# Side-chain substitutions in a minibinder for a HIT family hydrolase

The starting design was a helical minibinder of 77 residues, modelled against a Bacillota protein from the group of diadenosine tetraphosphate (Ap4A) hydrolases and other HIT family hydrolases.

Target sequence: MENCLFCKIIKGEIPSSKVYEDDEMLIFKDIAPQAKIHYLLVLKEHFANICEMTDEQAVTLARCLKKLSGMVDELGLQGGFRLVSNKGADACQSVEHLHIHILGGEKLSEKMA

Starting binder: GLSKKERRELRELRKKAEEAYAQAETDSLKKDFNYFLRHLENVETKKYLEDGYKMFKVLKEMVEEEKKEVERRRRAQ

This is the structural model for those sequences.
Amino acid sequence: MENCLFCKIIKGEIPSSKVYEDDEMLIFKDIAPQAKIHYLLVLKEHFANICEMTDEQAVTLARCLKKLSGMVDELGLQGGFRLVSNKGADACQSVEHLHIHILGGEKLSEKMA
Amino acid sequence: GLSKKERRELRELRKKAEEAYAQAETDSLKKDFNYFLRHLENVETKKYLEDGYKMFKVLKEMVEEEKKEVERRRRAQ
């Protein structure tokens, strides 16, 4: 579990196009973007999705989302953005390491799915 | 875009990735491979091809470590 693909990216063993990093999270560009701006916000702690987080991990996630709100303009998201967290096969969850898709930089479809 | 040589290299990398995917034993590692295979579908520059090789090297090592761990568990039972 700690050796998943995103853990390897966090450790720097696999390169990524980083846009922000601190001791709690890494934000990098998705390689298969679905909007003009498509980032992945990845918590450095390893757990699969929001259904598996502890109370302390939920506090960490909230703190990271608050940090994101302060860098909206510098990340090019000033026109608006969408946050998506996927859990399970119906949501097409890929890597089993909590990550939040950040989509923006253009007008997004009103249809959510 | 990719040169003719680079497109050939990408095709071979995709083939190797699919073979390694077949060797992954856990759903977690298969999901990691699916993320990687999506990367390969979107490779349009030399930089992304180079990143793809680096990703594949790490994923293949993960498959080999998984195989060793499964074998260790079978011996311990």
């Amino acid at each position: 579990m700690e050796n998943c693909l995103f853990c390897k990216i966090i450790k720097g063993e696999i390169p990524s196009s980083k846009v922000y990093e601190d001791d709690e999270m890494l934000i990098f560009k998705d390689i298969a973007p679905q909007a003009k701006i498509h980032y992945l916000l990845v918590l450095k702690e390893h757990f699969a999705n929001i259904c598996e987080m502890t109370d302390e991990q939920a506090v960490t996630l909230a703190r990271c989302l608050k940090k994101l709100s302060g860098m909206v303009d510098e990340l090019g998201l000033q026109g608006g953005f969408r946050l998506v967290s996927n859990k399970g096969a119906d949501a097409c969850q890929s890597v089993e390491h909590l990550h939040i898709h950040i989509l923006g930089g253009e007008k997004l479809s009103e249809k959510m799915a | 875009g990719l040169s003719k040589k680079e497109r050939r290299e990408l095709r071979e990398l995709r083939k190797k990735a699919e073979e390694a995917y077949a060797q992954a034993e856990t759903d977690s590692l298969k999901k990691d491979f699916n993320y990687f295979l999506r990367h390969l579908e979107n490779v349009e520059t030399k930089k992304y091809l180079e990143d793809g090789y680096k990703m594949f090297k790490v994923l293949k090592e993960m498959v080999e470590e998984e195989k060793k761990e499964v074998e260790r568990r079978r011996r311990a039972q």

The binder met the target with its second and third helices. On helix 2, D32 hydrogen-bonded to the backbone of target L5, Y35 lay against the hydrophobic target residues L5, F6, I31 and V95, and K31 and R38 formed salt bridges with target E96 and D30, respectively. Helix 3 ran along target C4, L5, K8, I14 and P15.

All structures and binding outcomes here were computed, and none was tested by experiment. Each trial made one substitution in the reference, the best binder up to that point, which was initially the starting design.

## 1. D32F

D32F greatly reduced predicted binding. The binder's aspartate had rested against target L5 and hydrogen-bonded to its backbone, whereas the phenylalanine variant could not be placed reliably on the target. A phenyl ring cannot make that bond and was probably too bulky for the site.

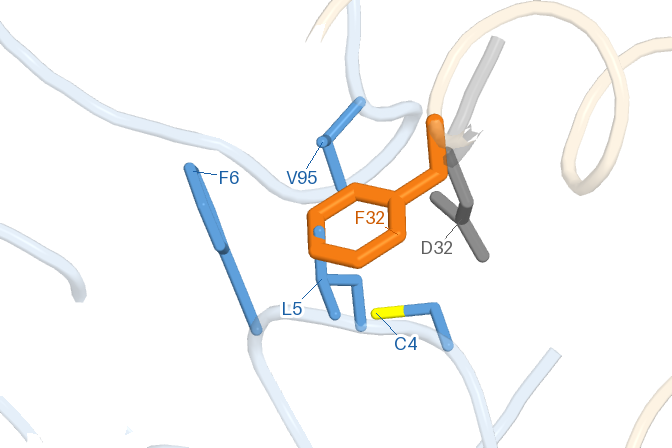
D32F overlaid on the reference pose, with the old side chain in gray, the new one in orange, and target C4, L5, F6 and V95 in blue. Only one of the repeated predictions is pictured each time, with dashes for its possible hydrogen bonds; some don't hold up in repeat predictions, and the text doesn't count them.

## 2. D32N

The D32N variant was a much poorer predicted binder. Asparagine kept both the contact with target L5 and the backbone hydrogen bond, so the contacts did not explain the loss. Since the two side chains are similar in size, the negative charge may have mattered: a carboxylate generally accepts hydrogen bonds more strongly than a neutral amide.

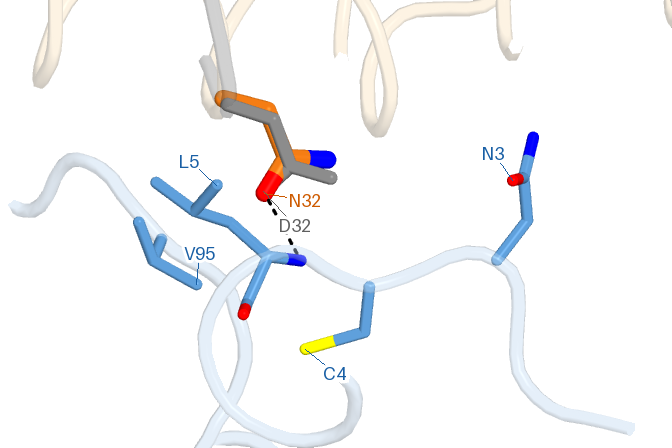
Binder D32N beside target N3, C4, L5 and V95.

## 3. Y35R

Y35R was predicted to weaken binding sharply. The tyrosine on helix 2 had spanned target L5, F6, I31 and V95, and with arginine no dependable binding geometry emerged. A flexible, charged side chain was presumably a poor replacement for an aromatic ring on this hydrophobic patch.

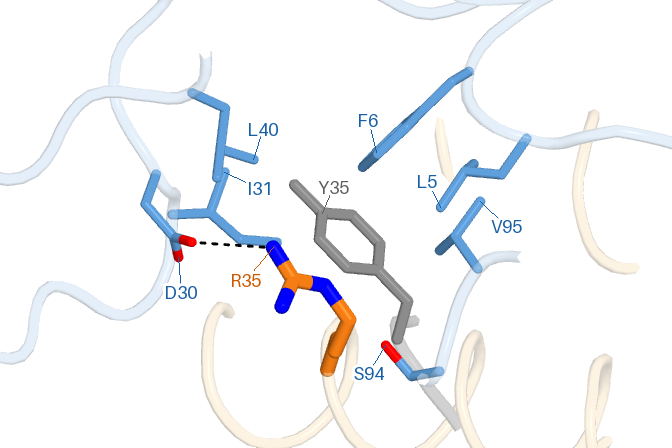
Binder Y35R with target residues including L5, F6, I31 and V95.

## 4. D51G

With D51G, predicted binding was reduced. The aspartate on helix 3 had leaned on target P15, while glycine made no lasting contact. Binder Y35 also lost target I31, although binder H39 gained a hydrogen bond to target D30 and a contact with A32. Losing the proline contact may have contributed, as may glycine's tendency to loosen helices.

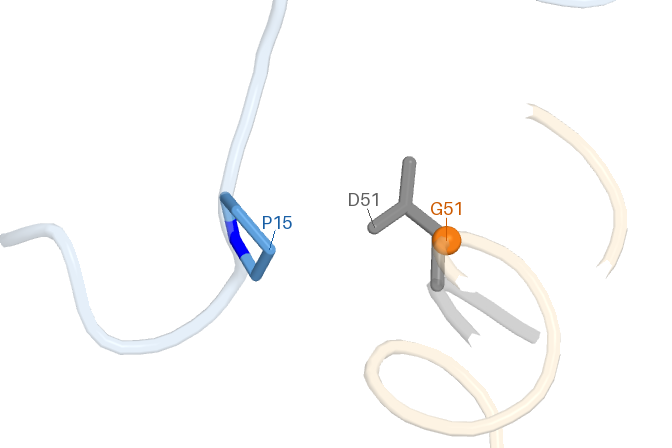
Binder D51G next to target P15.

## 5. S28D

S28D gave a poorer predicted binder. The serine on helix 2 had only grazed target E96, and aspartate made fuller contact, bringing two negative charges together. Their repulsion probably outweighed a new hydrogen bond between binder R38 and target S94.

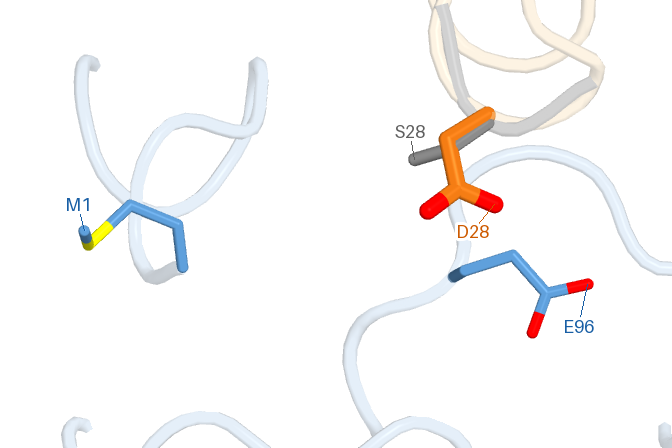
Binder S28D near target M1 and E96.

## 6. M62H

Predicted binding was greatly reduced by M62H. The methionine on helix 3 had lain against target C4 and K8, but the histidine variant's position on the target was uncertain. Methionine can bend to follow a surface, which a rigid, more polar ring may have been unable to do here.

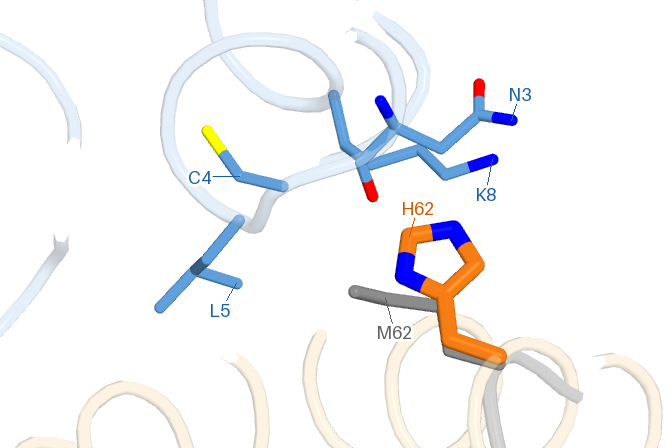
Binder M62H overlaid on the reference pose, with target N3, C4, L5 and K8.

## 7. D32Y

D32Y was predicted to weaken binding severely. As with phenylalanine, no trustworthy bound arrangement was found. Tyrosine's hydroxyl can form hydrogen bonds, but at the far end of a large neutral ring it was unlikely to reproduce the aspartate's bond to the backbone of target L5.

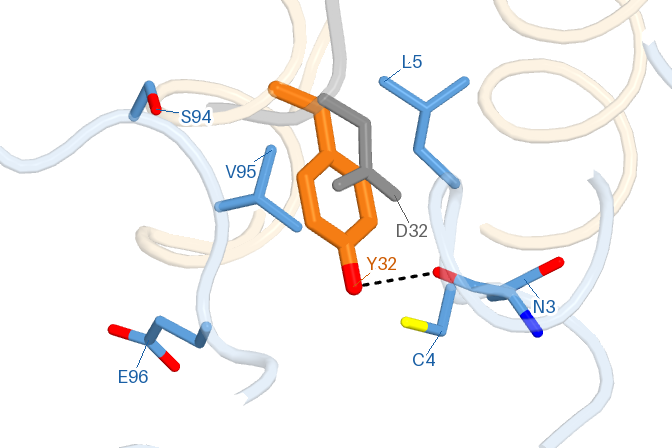
Binder D32Y among target N3, C4, L5, S94, V95 and E96.

## 8. D51S

D51S reduced predicted binding. Serine only brushed target P15, where aspartate had made steady contact. Together with the glycine result, this suggested that binder position 51 needed enough reach to meet the proline, although both substitutions also removed a charge.

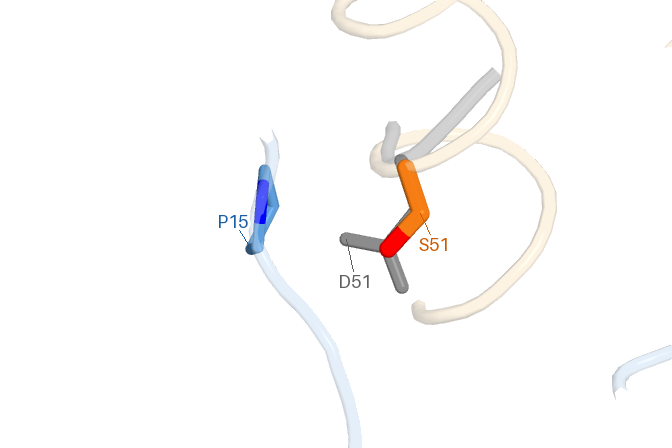
Binder D51S beside target P15.

## 9. H39K

The H39K variant was a poorer predicted binder. The histidine on helix 2 had touched target I31; lysine kept that contact, reached A32 and formed a salt bridge with D30. Elsewhere, binder Y48 gained target I31, but binder Y35 lost it, binder N42 lost target A32, and binder D27 came close to the like-charged target E96. These shifts may have cost more than the salt bridge returned.

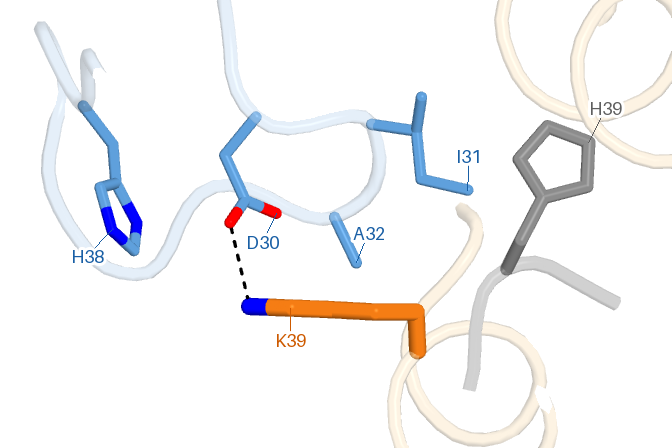
Binder H39K with target D30, I31, A32 and H38.

## 10. Y35D

Y35D greatly reduced predicted binding. Without the ring that had covered target L5, F6, I31 and V95, the binder could not be positioned with confidence. Both a positive and a negative replacement had now fared badly, which pointed to a need for a broad, largely nonpolar side chain.

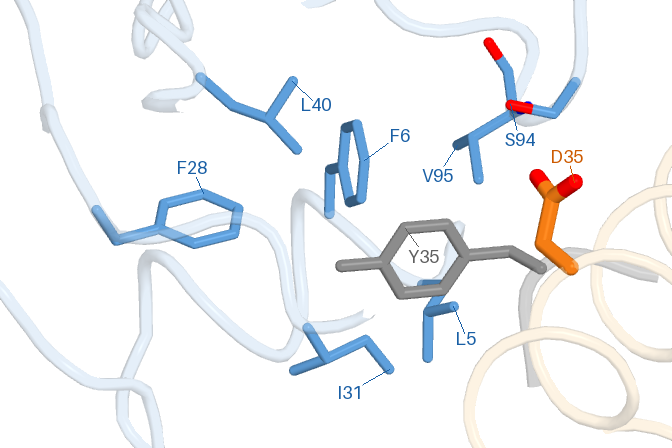
Binder Y35D overlaid on the reference pose, with target residues including L5, F6, I31 and V95.

## 11. Y48Q

Y48Q improved predicted binding, and the variant became the reference. Neither tyrosine nor glutamine at this helix 3 position made a persistent contact with the target, so the contacts offered no explanation. One possibility was that glutamine, a good helix former, steadied the binder itself.

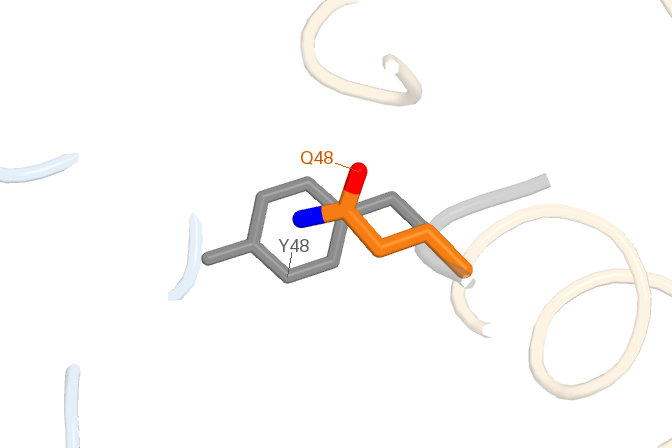
Binder Y48Q, with no target residue near enough to be drawn.

## 12. D32A

D32A produced a much poorer predicted binder than the Y48Q reference. Alanine lost the backbone hydrogen bond and scarcely reached target L5. Binder K31 also lost its packing against target E96, and binder Y35 lost target F6 and V95, while binder E65 picked up target N3. The aspartate therefore seemed to help seat its neighbours on helix 2.

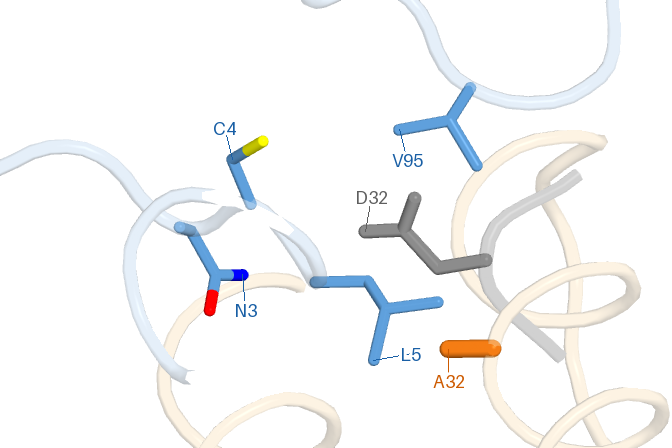
Binder D32A beside target N3, C4, L5 and V95.

## 13. R38V

R38V left predicted binding essentially unchanged and was not carried forward. In the reference, this helix 2 arginine formed a salt bridge with target D30 and a hydrogen bond to the backbone of A32, whereas valine only skimmed target I31 and A32. The polar bonds apparently brought little net benefit, perhaps because water competes well for such groups.

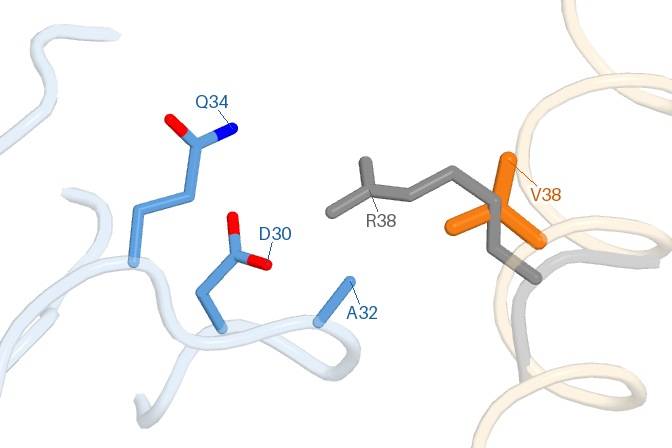
Binder R38V near target D30, A32 and Q34.

## 14. L59M

L59M was predicted to strengthen binding and joined Y48Q in the reference. Methionine touched target L5 more lightly than leucine had, while binder E65 gained a contact with target N3. The more flexible side chain may have let helix 3 settle differently, since the contact at position 59 did not itself account for the gain.

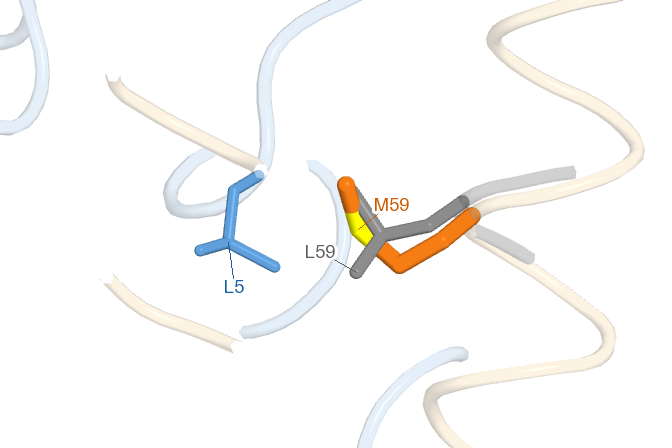
Binder L59M next to target L5.

## 15. H39L

Predicted binding was about the same with H39L, so the reference kept its histidine. Leucine preserved the contact with target I31. Binder Y35 exchanged target I31 for L40, while binder Q48 reached target I31 and binder M55 reached target L5. Set beside the lysine result, this suggested that an uncharged side chain suited the spot.

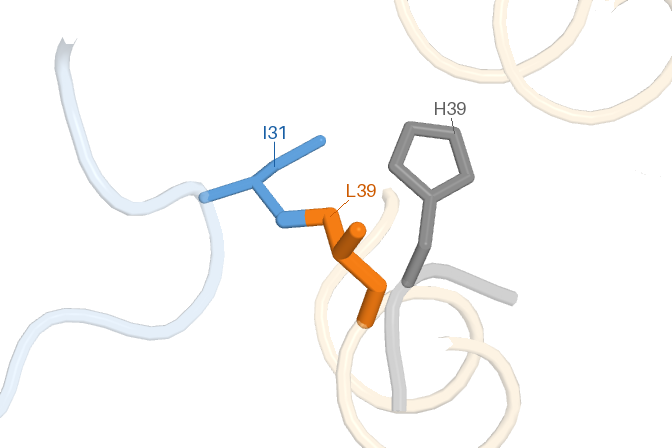
Binder H39L beside target I31.

## 16. N42D

N42D was predicted to weaken binding. The asparagine on helix 2 had rested on target A32, whereas aspartate made only glancing contact with I31 and A32, and binder M55 gained target L5. A carboxylate is costly to strip of water and was probably less suited to these nonpolar residues.

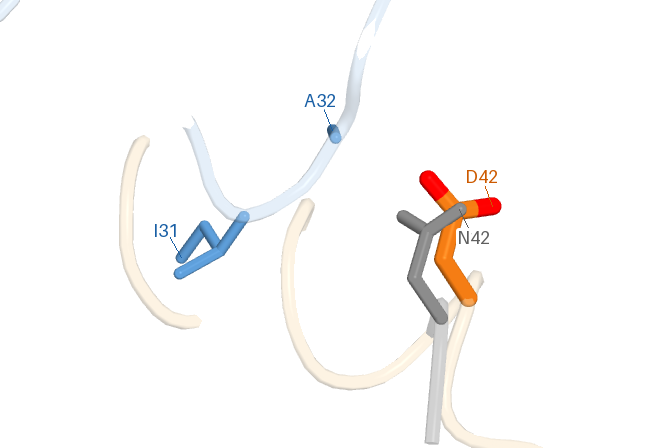
Binder N42D near target I31 and A32.

## The final design and what the target wants

The best design carried Y48Q+L59M and was a far better predicted binder than the start, with a confidently modelled interface.

Final binder: GLSKKERRELRELRKKAEEAYAQAETDSLKKDFNYFLRHLENVETKKQLEDGYKMFKVMKEMVEEEKKEVERRRRAQ

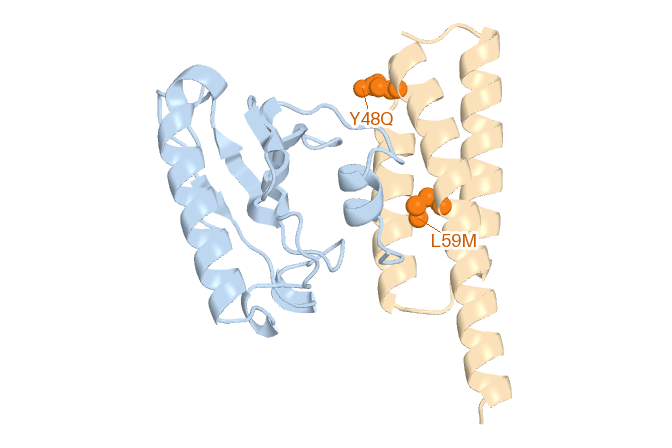
The whole final complex, with the target in pale blue, the binder in pale orange, and the side chains changed by Y48Q+L59M as orange spheres.

The predictions favored an interface built on binder D32, Y35 and M62. Position 32 called for a small, negatively charged hydrogen-bond acceptor at the backbone of target L5, and even asparagine fell far short. Position 35 did best with its aromatic ring over target L5, F6, I31 and V95. At position 62, flexible methionine was strongly preferred to histidine; in the final model it lay against target N3, C4, L5 and K8 and made a backbone hydrogen bond with N3.

Around this core, the predictions favored binder D51 against target P15, a neutral N42 against target A32, and histidine or leucine at binder position 39 against target I31. Binder Q48 and M59 were favored despite little direct contact, while the salt bridge from binder R38 appeared dispensable. Binder K31 kept its salt bridge to target E96, but was never varied.

The changes to avoid, by these predictions, were bulk or loss of charge at binder position 32, a charged residue at 35, a smaller side chain at 51, lysine at 39, and aspartate at 42 or at 28, where it faced target E96.